# Antibody mutations against a ParB N-terminal domain-containing protein from Rhodospirillales

Target sequence: MKTIDIAIEEIYVPVKSKKNADDARVEAAAEGYIETGKIIPVRVRHDGKRYVLVNGVNRLAALKALGEETITAFLVRAVQH

Starting antibody, each chain numbered sequentially: VH: EVQLQQSGAELVRPGALVKLSCKASGFTITRYNTHWVKQRPEQGLEWIGRINAKRGVVIYDPKFQGKASITADTSSNTAYLQLSSLTSEDTAVYYCARREVLRGRIAFAYWGQGTSVTVSS VL: DIQMTQSPASLSVSVGETVTITCRASENIDNYLAWYQQKQGKSPQLLVYAASNLADGVPSRFSGSGSGTQYSLKINSLQSEDFGNYYCQHSGNSLSLTFGGGTKLEIK

Predicted structure:
Amino acid sequence: MKTIDIAIEEIYVPVKSKKNADDARVEAAAEGYIETGKIIPVRVRHDGKRYVLVNGVNRLAALKALGEETITAFLVRAVQH
Amino acid sequence: EVQLQQSGAELVRPGALVKLSCKASGFTITRYNTHWVKQRPEQGLEWIGRINAKRGVVIYDPKFQGKASITADTSSNTAYLQLSSLTSEDTAVYYCARREVLRGRIAFAYWGQGTSVTVSS
Amino acid sequence: DIQMTQSPASLSVSVGETVTITCRASENIDNYLAWYQQKQGKSPQLLVYAASNLADGVPSRFSGSGSGTQYSLKINSLQSEDFGNYYCQHSGNSLSLTFGGGTKLEIK
Repeated sequence: MKTIDIAIEEIYVPVKSKKNADDARVEAAAEGYIETGKIIPVRVRHDGKRYVLVNGVNRLAALKALGEETITAFLVRAVQH
Repeated sequence: EVQLQQSGAELVRPGALVKLSCKASGFTITRYNTHWVKQRPEQGLEWIGRINAKRGVVIYDPKFQGKASITADTSSNTAYLQLSSLTSEDTAVYYCARREVLRGRIAFAYWGQGTSVTVSS
Repeated sequence: DIQMTQSPASLSVSVGETVTITCRASENIDNYLAWYQQKQGKSPQLLVYAASNLADGVPSRFSGSGSGTQYSLKINSLQSEDFGNYYCQHSGNSLSLTFGGGTKLEIK
């Protein structure tokens, strides 16, 4: 699956995903990115209007805290199992 | 039309301080990071750092820690690069630049015209 | 950190010739590769993004190619306005961005 860069300001974070945010995990993701320059891509879907975060709320918060312009993502269908 | 308008050339003495400006038009600096790049006459492009003006976050290349200070004034839509303790090694053209996402990849799509700084003894 | 090794450092060629400039990354960069052209006395300008896509207004005699760690910029039928400097760059997210060392293209 190919990755794309998405402007962080274009990603909507659903309320359910916000409940999974954890400061310790955000700090760990930020530290990992600082050390390696890499971060596991988040998952987003496009609802026809905007990008919606499916997975990766802590990684997204980490890159926001570091002032990044974009985040690398997989564009997925909103299929829940 | 996106434009980055930089301040005029500077002739300064060693040990002095200079502050360069980069005024944005066609977008707000709170929606895109402003990057600064140095080019010495016989050298390539060196990235200095960037500012996210919305979040108030600045990141510098380690080589420029303590040399460069990047700030922004959102009310005037202007970013600044301040260089301190100037030496002959700081003689260069300094560019501001903005990145853009193009077909899912980010690249420097917009560049200022550059500001020449000459440090003479 | 990702190092970008660009070659050759300089090249002297005639109008009408075909040139190839190469750029090697220290690790796989998955087509996060941009090329910039800097004509004498001007600021850099985006030439190629995502390894192979031409920026708006760039003539079709330019082409970018490559994958993984190895990338190339090719100029077919070189024109006199093509002289200047060319830089590759790893264009992905990073806390320290790095350009290739540059290639000075001189027209005979």

All structures here are computer models, and every effect on binding is predicted from them rather than measured.

## Round 1: heavy V57L

Heavy V57L comes out far behind the starting design in the prediction. In CDR-H2, Val57 rests against target Leu66 and Gly67, where a helix gives way to a loop. With leucine, the model finds no reliable binding arrangement, perhaps because the longer side chain does not fit so close to the target backbone. Valine stays.

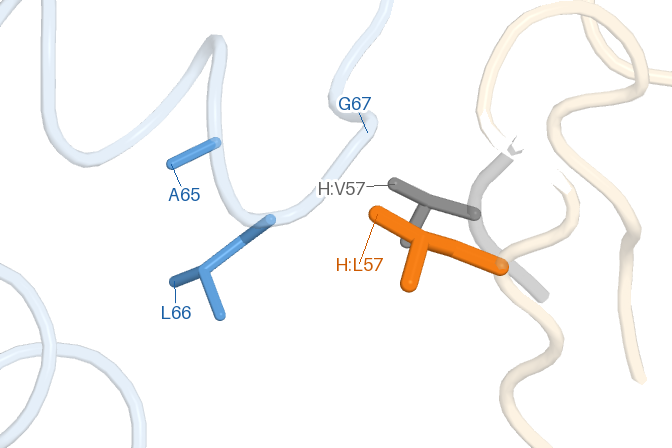
Heavy V57L near target Ala65, Leu66 and Gly67, with the old side chain in gray, the new one in orange and target residues in blue. Here and below, any dashes link polar atoms that lie close in one sampled model; the discussion ignores those that don't recur across predictions.

## Round 2: heavy V57P

Heavy V57P is expected to reduce affinity sharply. Again the antibody has no dependable placement on the target. Proline restricts the backbone and removes its amide hydrogen, which may distort the segment that holds Val57 against target Leu66 and Gly67. The parent sequence is unchanged.

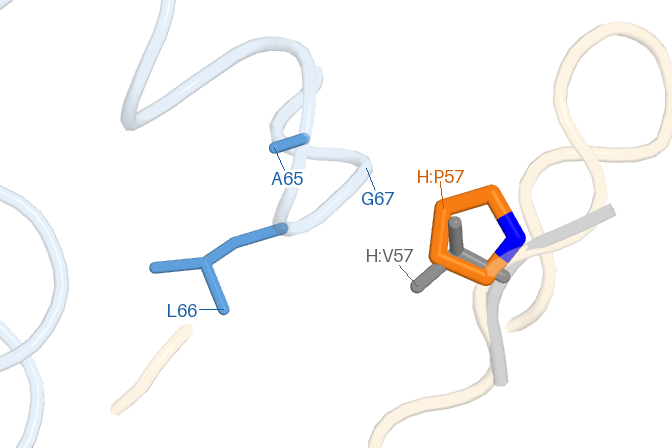
Heavy V57P, overlaid on the parent's pose, beside target Ala65, Leu66 and Gly67.

## Round 3: heavy R55Y

Heavy R55Y is predicted to stabilize the complex and enters the parent sequence. Arg55, in CDR-H2, forms a salt bridge with target Glu9 but also presses against the like-charged target Lys64. Tyrosine gives up the bridge and only grazes Lys64. Elsewhere, heavy Arg99 gains packing against target Glu69, while light Glu27 loses its salt bridge to target Lys38. Relief of charge repulsion may contribute to the gain.

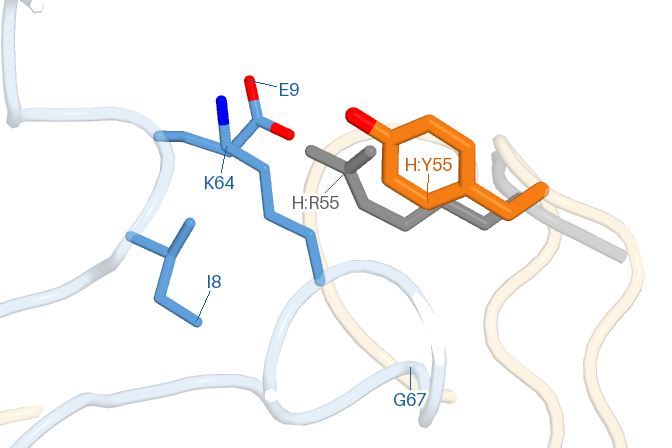
Heavy R55Y with target Ile8, Glu9, Lys64 and Gly67.

## Round 4: heavy V57T

The prediction puts heavy V57T far behind the new parent sequence. Threonine has nearly the shape of valine, with a hydroxyl in place of one methyl, yet it merely brushes target Ala65, Leu66 and Gly67. Salt bridges gained elsewhere do not compensate. Together with leucine and proline, this suggests that the site needs both valine's shape and its nonpolar surface, so Val57 remains.

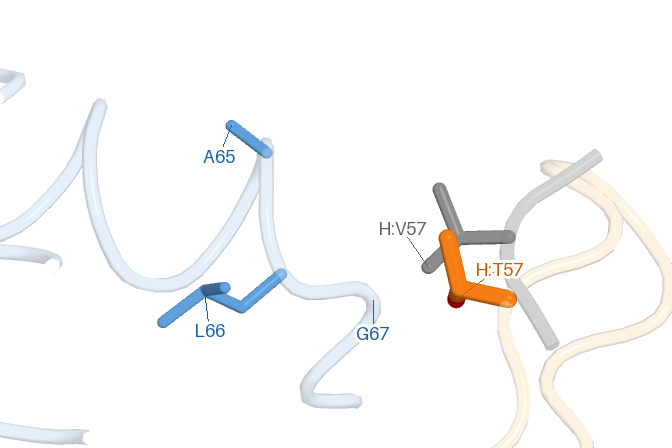
Heavy V57T beside target Ala65, Leu66 and Gly67.

## Round 5: heavy R99G

Heavy R99G is predicted to destabilize the complex severely and is dropped. Arg99, in CDR-H3, lies against target Glu69 and pairs with its charge. Glycine removes the side chain and makes the backbone more flexible. Either change could explain why no convincing bound structure emerges.

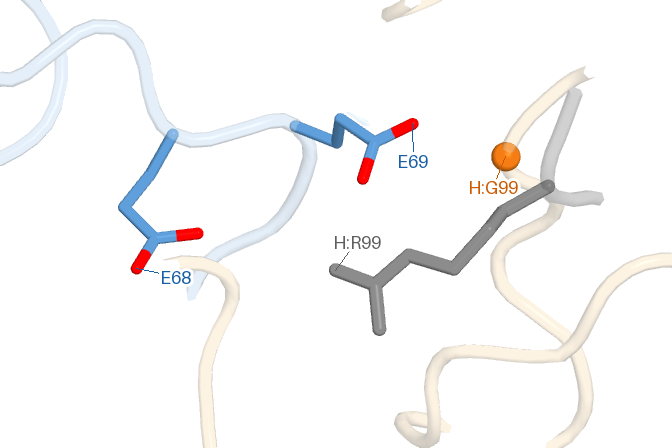
Heavy R99G, superimposed on the parent's pose, near target Glu68 and Glu69.

## Round 6: heavy R99H

A large reduction in affinity is expected from heavy R99H, so arginine is retained. The model cannot place this variant with confidence either. Histidine is shorter than arginine and mostly uncharged at neutral pH, which probably makes it a poor partner for target Glu69.

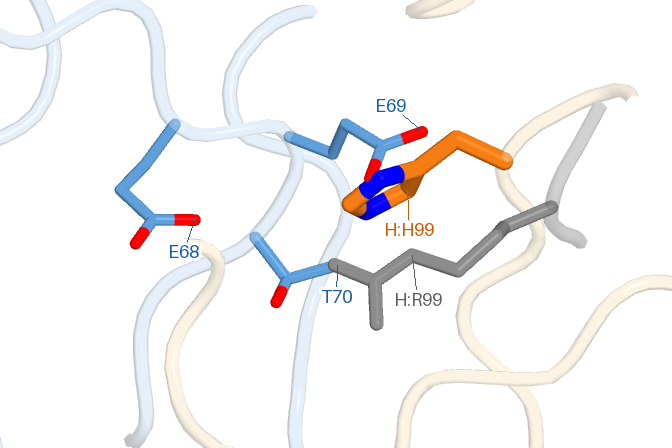
Heavy R99H, laid over the parent's pose, with target Glu68, Glu69 and Thr70.

## Round 7: heavy N52L

Heavy N52L comes out behind in the prediction and is not kept. Asn52, in CDR-H2, sits against target Gly67 and hydrogen-bonds to its backbone. Leucine preserves the packing but cannot make the bond. Around target Glu69, heavy Asn33 gains hydrogen bonds while heavy His35 and Arg99 lose their contacts. The exposed backbone of this target loop appears to prefer a polar partner.

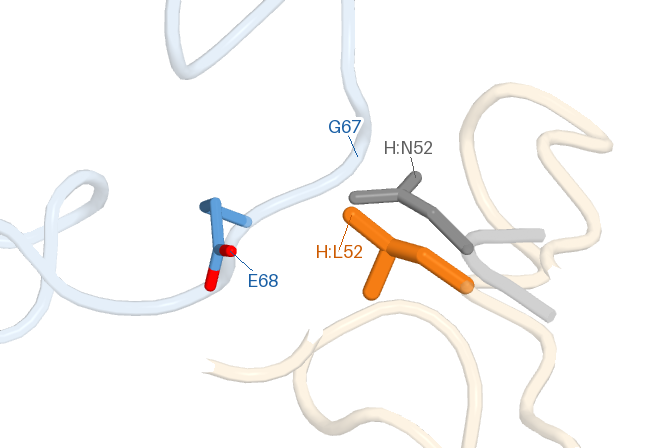
Heavy N52L next to target Gly67 and Glu68.

## Round 8: heavy Y55Q

Heavy Y55Q is expected to reduce affinity greatly, leaving tyrosine in place. Where Tyr55 hardly meets target Lys64, glutamine hydrogen-bonds to that residue's backbone. However, heavy Lys54 loses its salt bridge to target Glu9, and heavy His35 and Arg99 lose contacts with target Glu69. Since glutamine is also neutral, removing arginine's charge cannot alone explain tyrosine's advantage. The ring may help position the loop, although the contacts do not establish this.

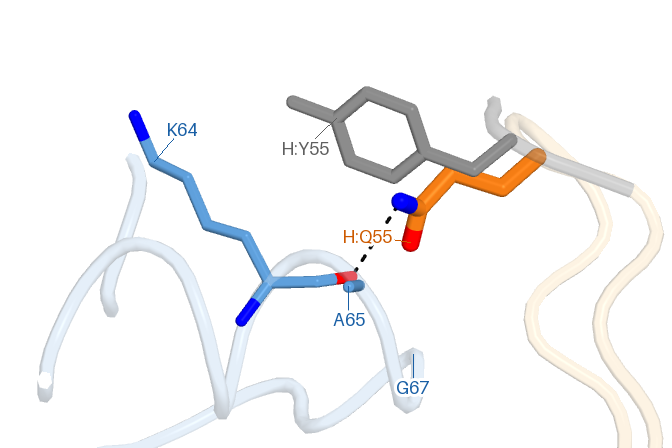
Heavy Y55Q with target Lys64, Ala65 and Gly67.

## Round 9: heavy I59Q

Heavy I59Q is predicted to destabilize the complex, and isoleucine stays. Both side chains make only glancing contact with target Leu66 from CDR-H2. Other contacts shift: heavy Arg50 trades packing on target Gly67 for a salt bridge to target Glu68, and light Asn93 loses its packing against target Tyr33. These mixed changes offer no clear explanation.

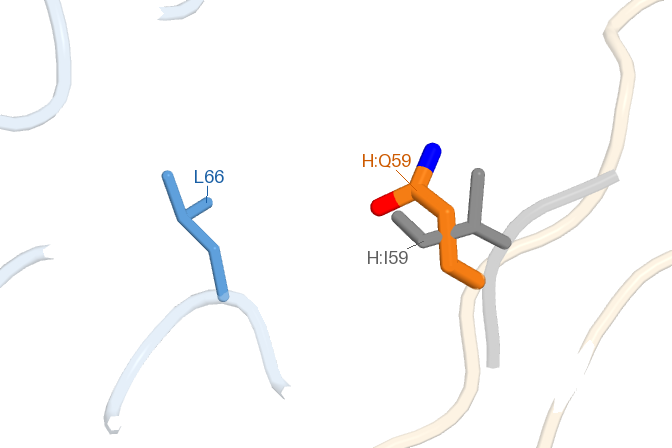
Heavy I59Q near target Leu66.

## Round 10: light S94V

Light S94V falls far behind in the prediction and is discarded. In the parent sequence, Ser94 of CDR-L3 hydrogen-bonds to target Glu68 through both its backbone and its side chain. Valine loses these bonds and only skims target Tyr33 and Glu68. A small hydroxyl-bearing residue probably suits the nearby carboxylate better than a branched hydrocarbon does.

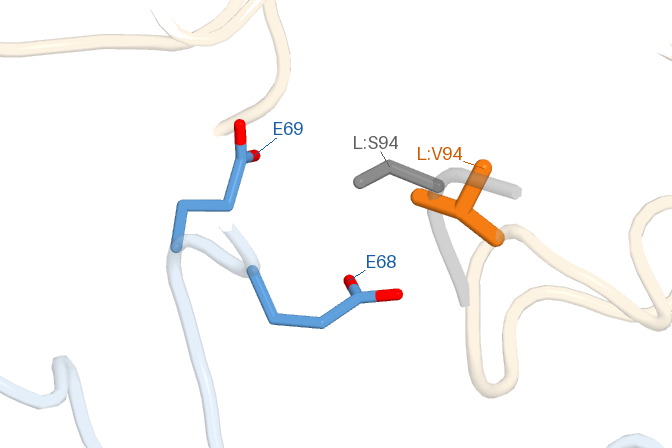
Heavy-chain partner aside, light S94V is shown with target Glu68 and Glu69.

## Round 11: heavy N33A + heavy R105F

Together, heavy N33A + heavy R105F are expected to reduce affinity drastically, and neither is carried forward. Asn33, in CDR-H1, hydrogen-bonds to the backbone of target Gly67 and lies against target Glu69. Arg105, in CDR-H3, has only slight contact with target Thr3, Ile4 and Asp5. The double mutant yields no trustworthy pose. Losing the asparagine's bond is a plausible cause, but the two effects cannot be separated.

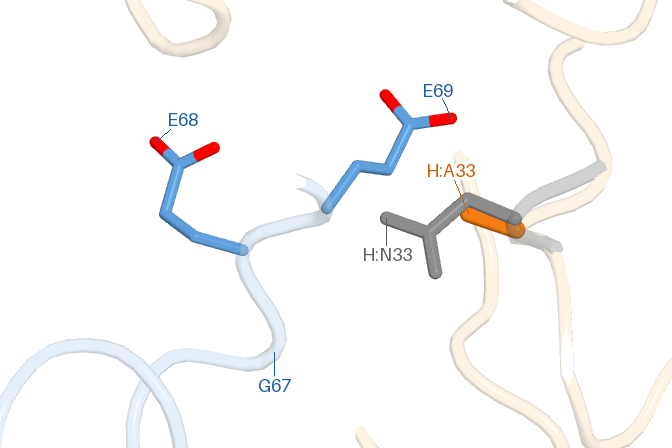
Heavy N33A, placed on the parent's pose, with target Gly67, Glu68 and Glu69.

## Round 12: heavy T30V + heavy I106Q

Heavy T30V + heavy I106Q come out ahead in the prediction, and both join the parent sequence. Position 30, in CDR-H1, has no lasting target contact as either residue. In CDR-H3, Ile106 lies against target Glu69 and Thr70. Glutamine keeps the packing on Thr70 and adds hydrogen bonds to it and to target Asp5, so its amide seems well matched to these polar strand residues.

Heavy Arg50 and light Glu27 regain salt bridges, while heavy His35 and Arg99 lose their contacts with target Glu69. Glutamine is the more visible change, but neither mutation is tested alone.

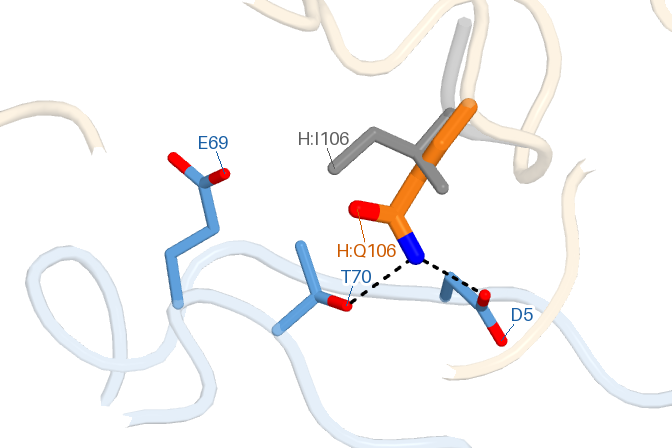
Heavy I106Q among target Asp5, Glu69 and Thr70.

## Round 13: light Y32R

Light Y32R is expected to enhance affinity and is adopted. Tyr32, in CDR-L1, packs against target Asp5 and hydrogen-bonds to it and to target Thr72. Arginine keeps a bond to Thr72 and forms a salt bridge with Asp5. Heavy Arg105 now also pairs with Asp5, which loses its bond to heavy Gln106, and heavy Arg99 recovers its bridge to target Glu69. Better charge complementarity at these acidic residues is the likely benefit.

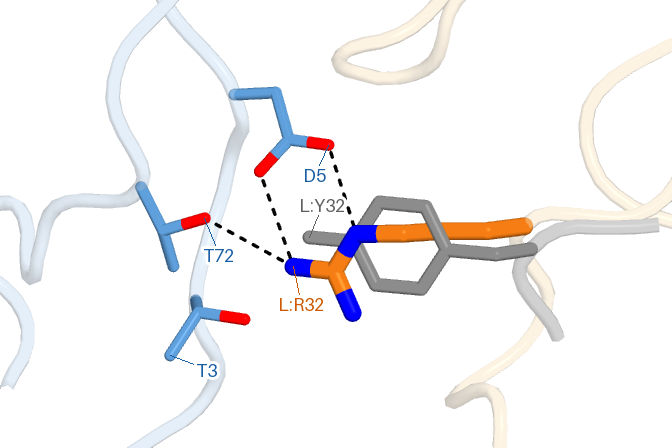
Light Y32R with target Thr3, Asp5 and Thr72.

## Round 14: heavy R99I + light R32Y

Heavy R99I + light R32Y are predicted to destabilize the complex, so both arginines stay. Isoleucine cannot form a salt bridge and scarcely reaches target Glu69. The restored tyrosine hydrogen-bonds to target Thr3 and Asp5, but Asp5 loses its salt bridges to light Arg32 and heavy Arg105. Because the reversion undoes the previous gain, the cost of isoleucine itself is uncertain.

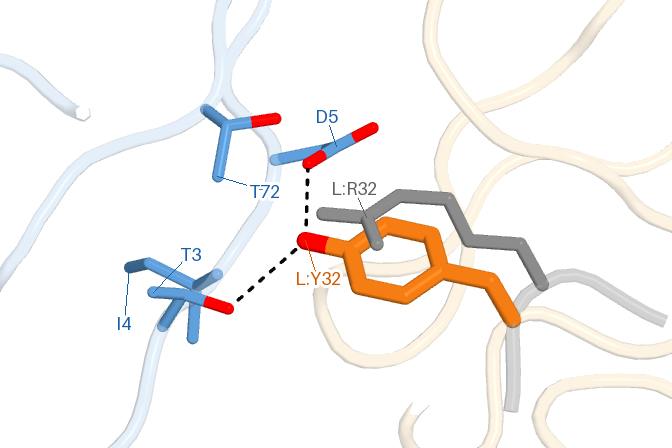
Light R32Y beside target Thr3, Ile4, Asp5 and Thr72.

## Round 15: heavy N33S

With heavy N33S, the design comes out behind in the prediction, and asparagine is kept. Serine hydrogen-bonds to target Glu69 but loses Asn33's packing there and its bond to the backbone of target Gly67. The salt bridge from heavy Arg99 to Glu69 also disappears. Serine may be too short to span both target residues.

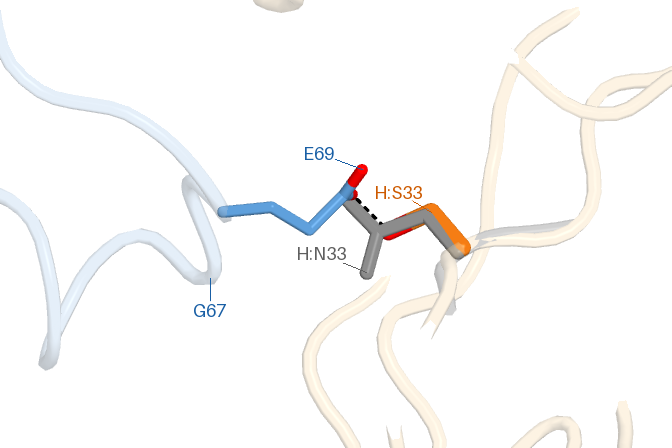
Heavy N33S with target Gly67 and Glu69.

## Round 16: heavy R31L

Heavy R31L is expected to reduce affinity and is set aside. In CDR-H1, Arg31 lightly contacts target Glu9, whereas leucine lightly contacts target Glu69. Heavy Val101 and Leu102 gain packing, but heavy Arg50 and Arg99 lose their salt bridges to target Glu68 and Glu69. The effect looks indirect, perhaps reflecting a shift in the pose or less positive charge facing an acidic surface.

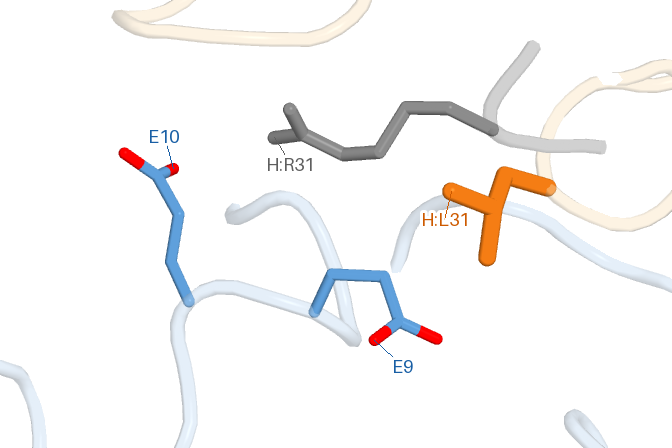
Heavy R31L near target Glu9 and Glu10.

## The final design and what the target favors

The best design is the one from round 13, carrying heavy T30V + R55Y + I106Q and light Y32R. It comes out far ahead of the start in the prediction, and its interface is modelled with confidence.

Final sequence: VH: EVQLQQSGAELVRPGALVKLSCKASGFTIVRYNTHWVKQRPEQGLEWIGRINAKYGVVIYDPKFQGKASITADTSSNTAYLQLSSLTSEDTAVYYCARREVLRGRQAFAYWGQGTSVTVSS VL: DIQMTQSPASLSVSVGETVTITCRASENIDNRLAWYQQKQGKSPQLLVYAASNLADGVPSRFSGSGSGTQYSLKINSLQSEDFGNYYCQHSGNSLSLTFGGGTKLEIK

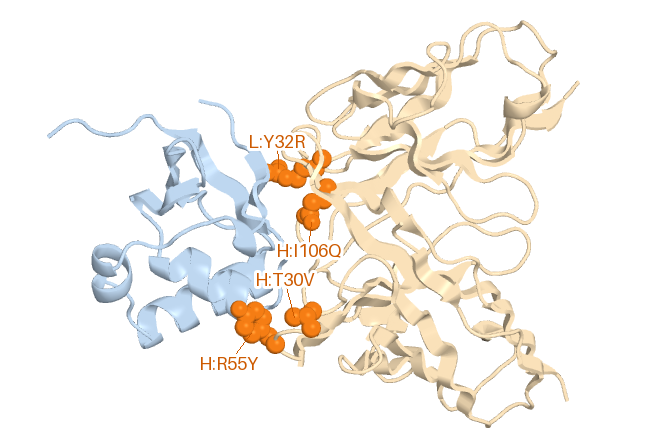
The whole final complex, with the target in pale blue, the antibody in pale orange and side chains that differ from the start as orange spheres.

The predictions favor a close fit around target Leu66 to Glu69. Heavy Val57 supplies compact nonpolar packing, while the amides of heavy Asn33 and Asn52 bond to the Gly67 backbone. Heavy Arg50 and light Ser94 provide a positive charge and a hydroxyl for Glu68, and heavy Arg99 pairs with Glu69.

On the target's strands, the predictions favor arginine at light 32, facing Asp5 and Thr72. Glutamine at heavy 106 fits against Thr70, though its benefit is seen only together with heavy T30V. Light Asn93 and Leu95 cover target Tyr33, and heavy Lys54 and light Glu27 add salt bridges to target Glu9 and Lys38.

The predictions also favor tyrosine over arginine or glutamine at heavy 55, beside target Lys64, and keeping heavy Arg31 and Ile59 despite their faint contacts. The changes they argue against most strongly are a larger, more rigid or polar residue at heavy 57, glycine or histidine at heavy 99, glutamine at heavy 55 and valine at light 94. More broadly, they disfavor putting hydrocarbon in place of the polar groups that bond to the target's Gly67 to Glu69 loop.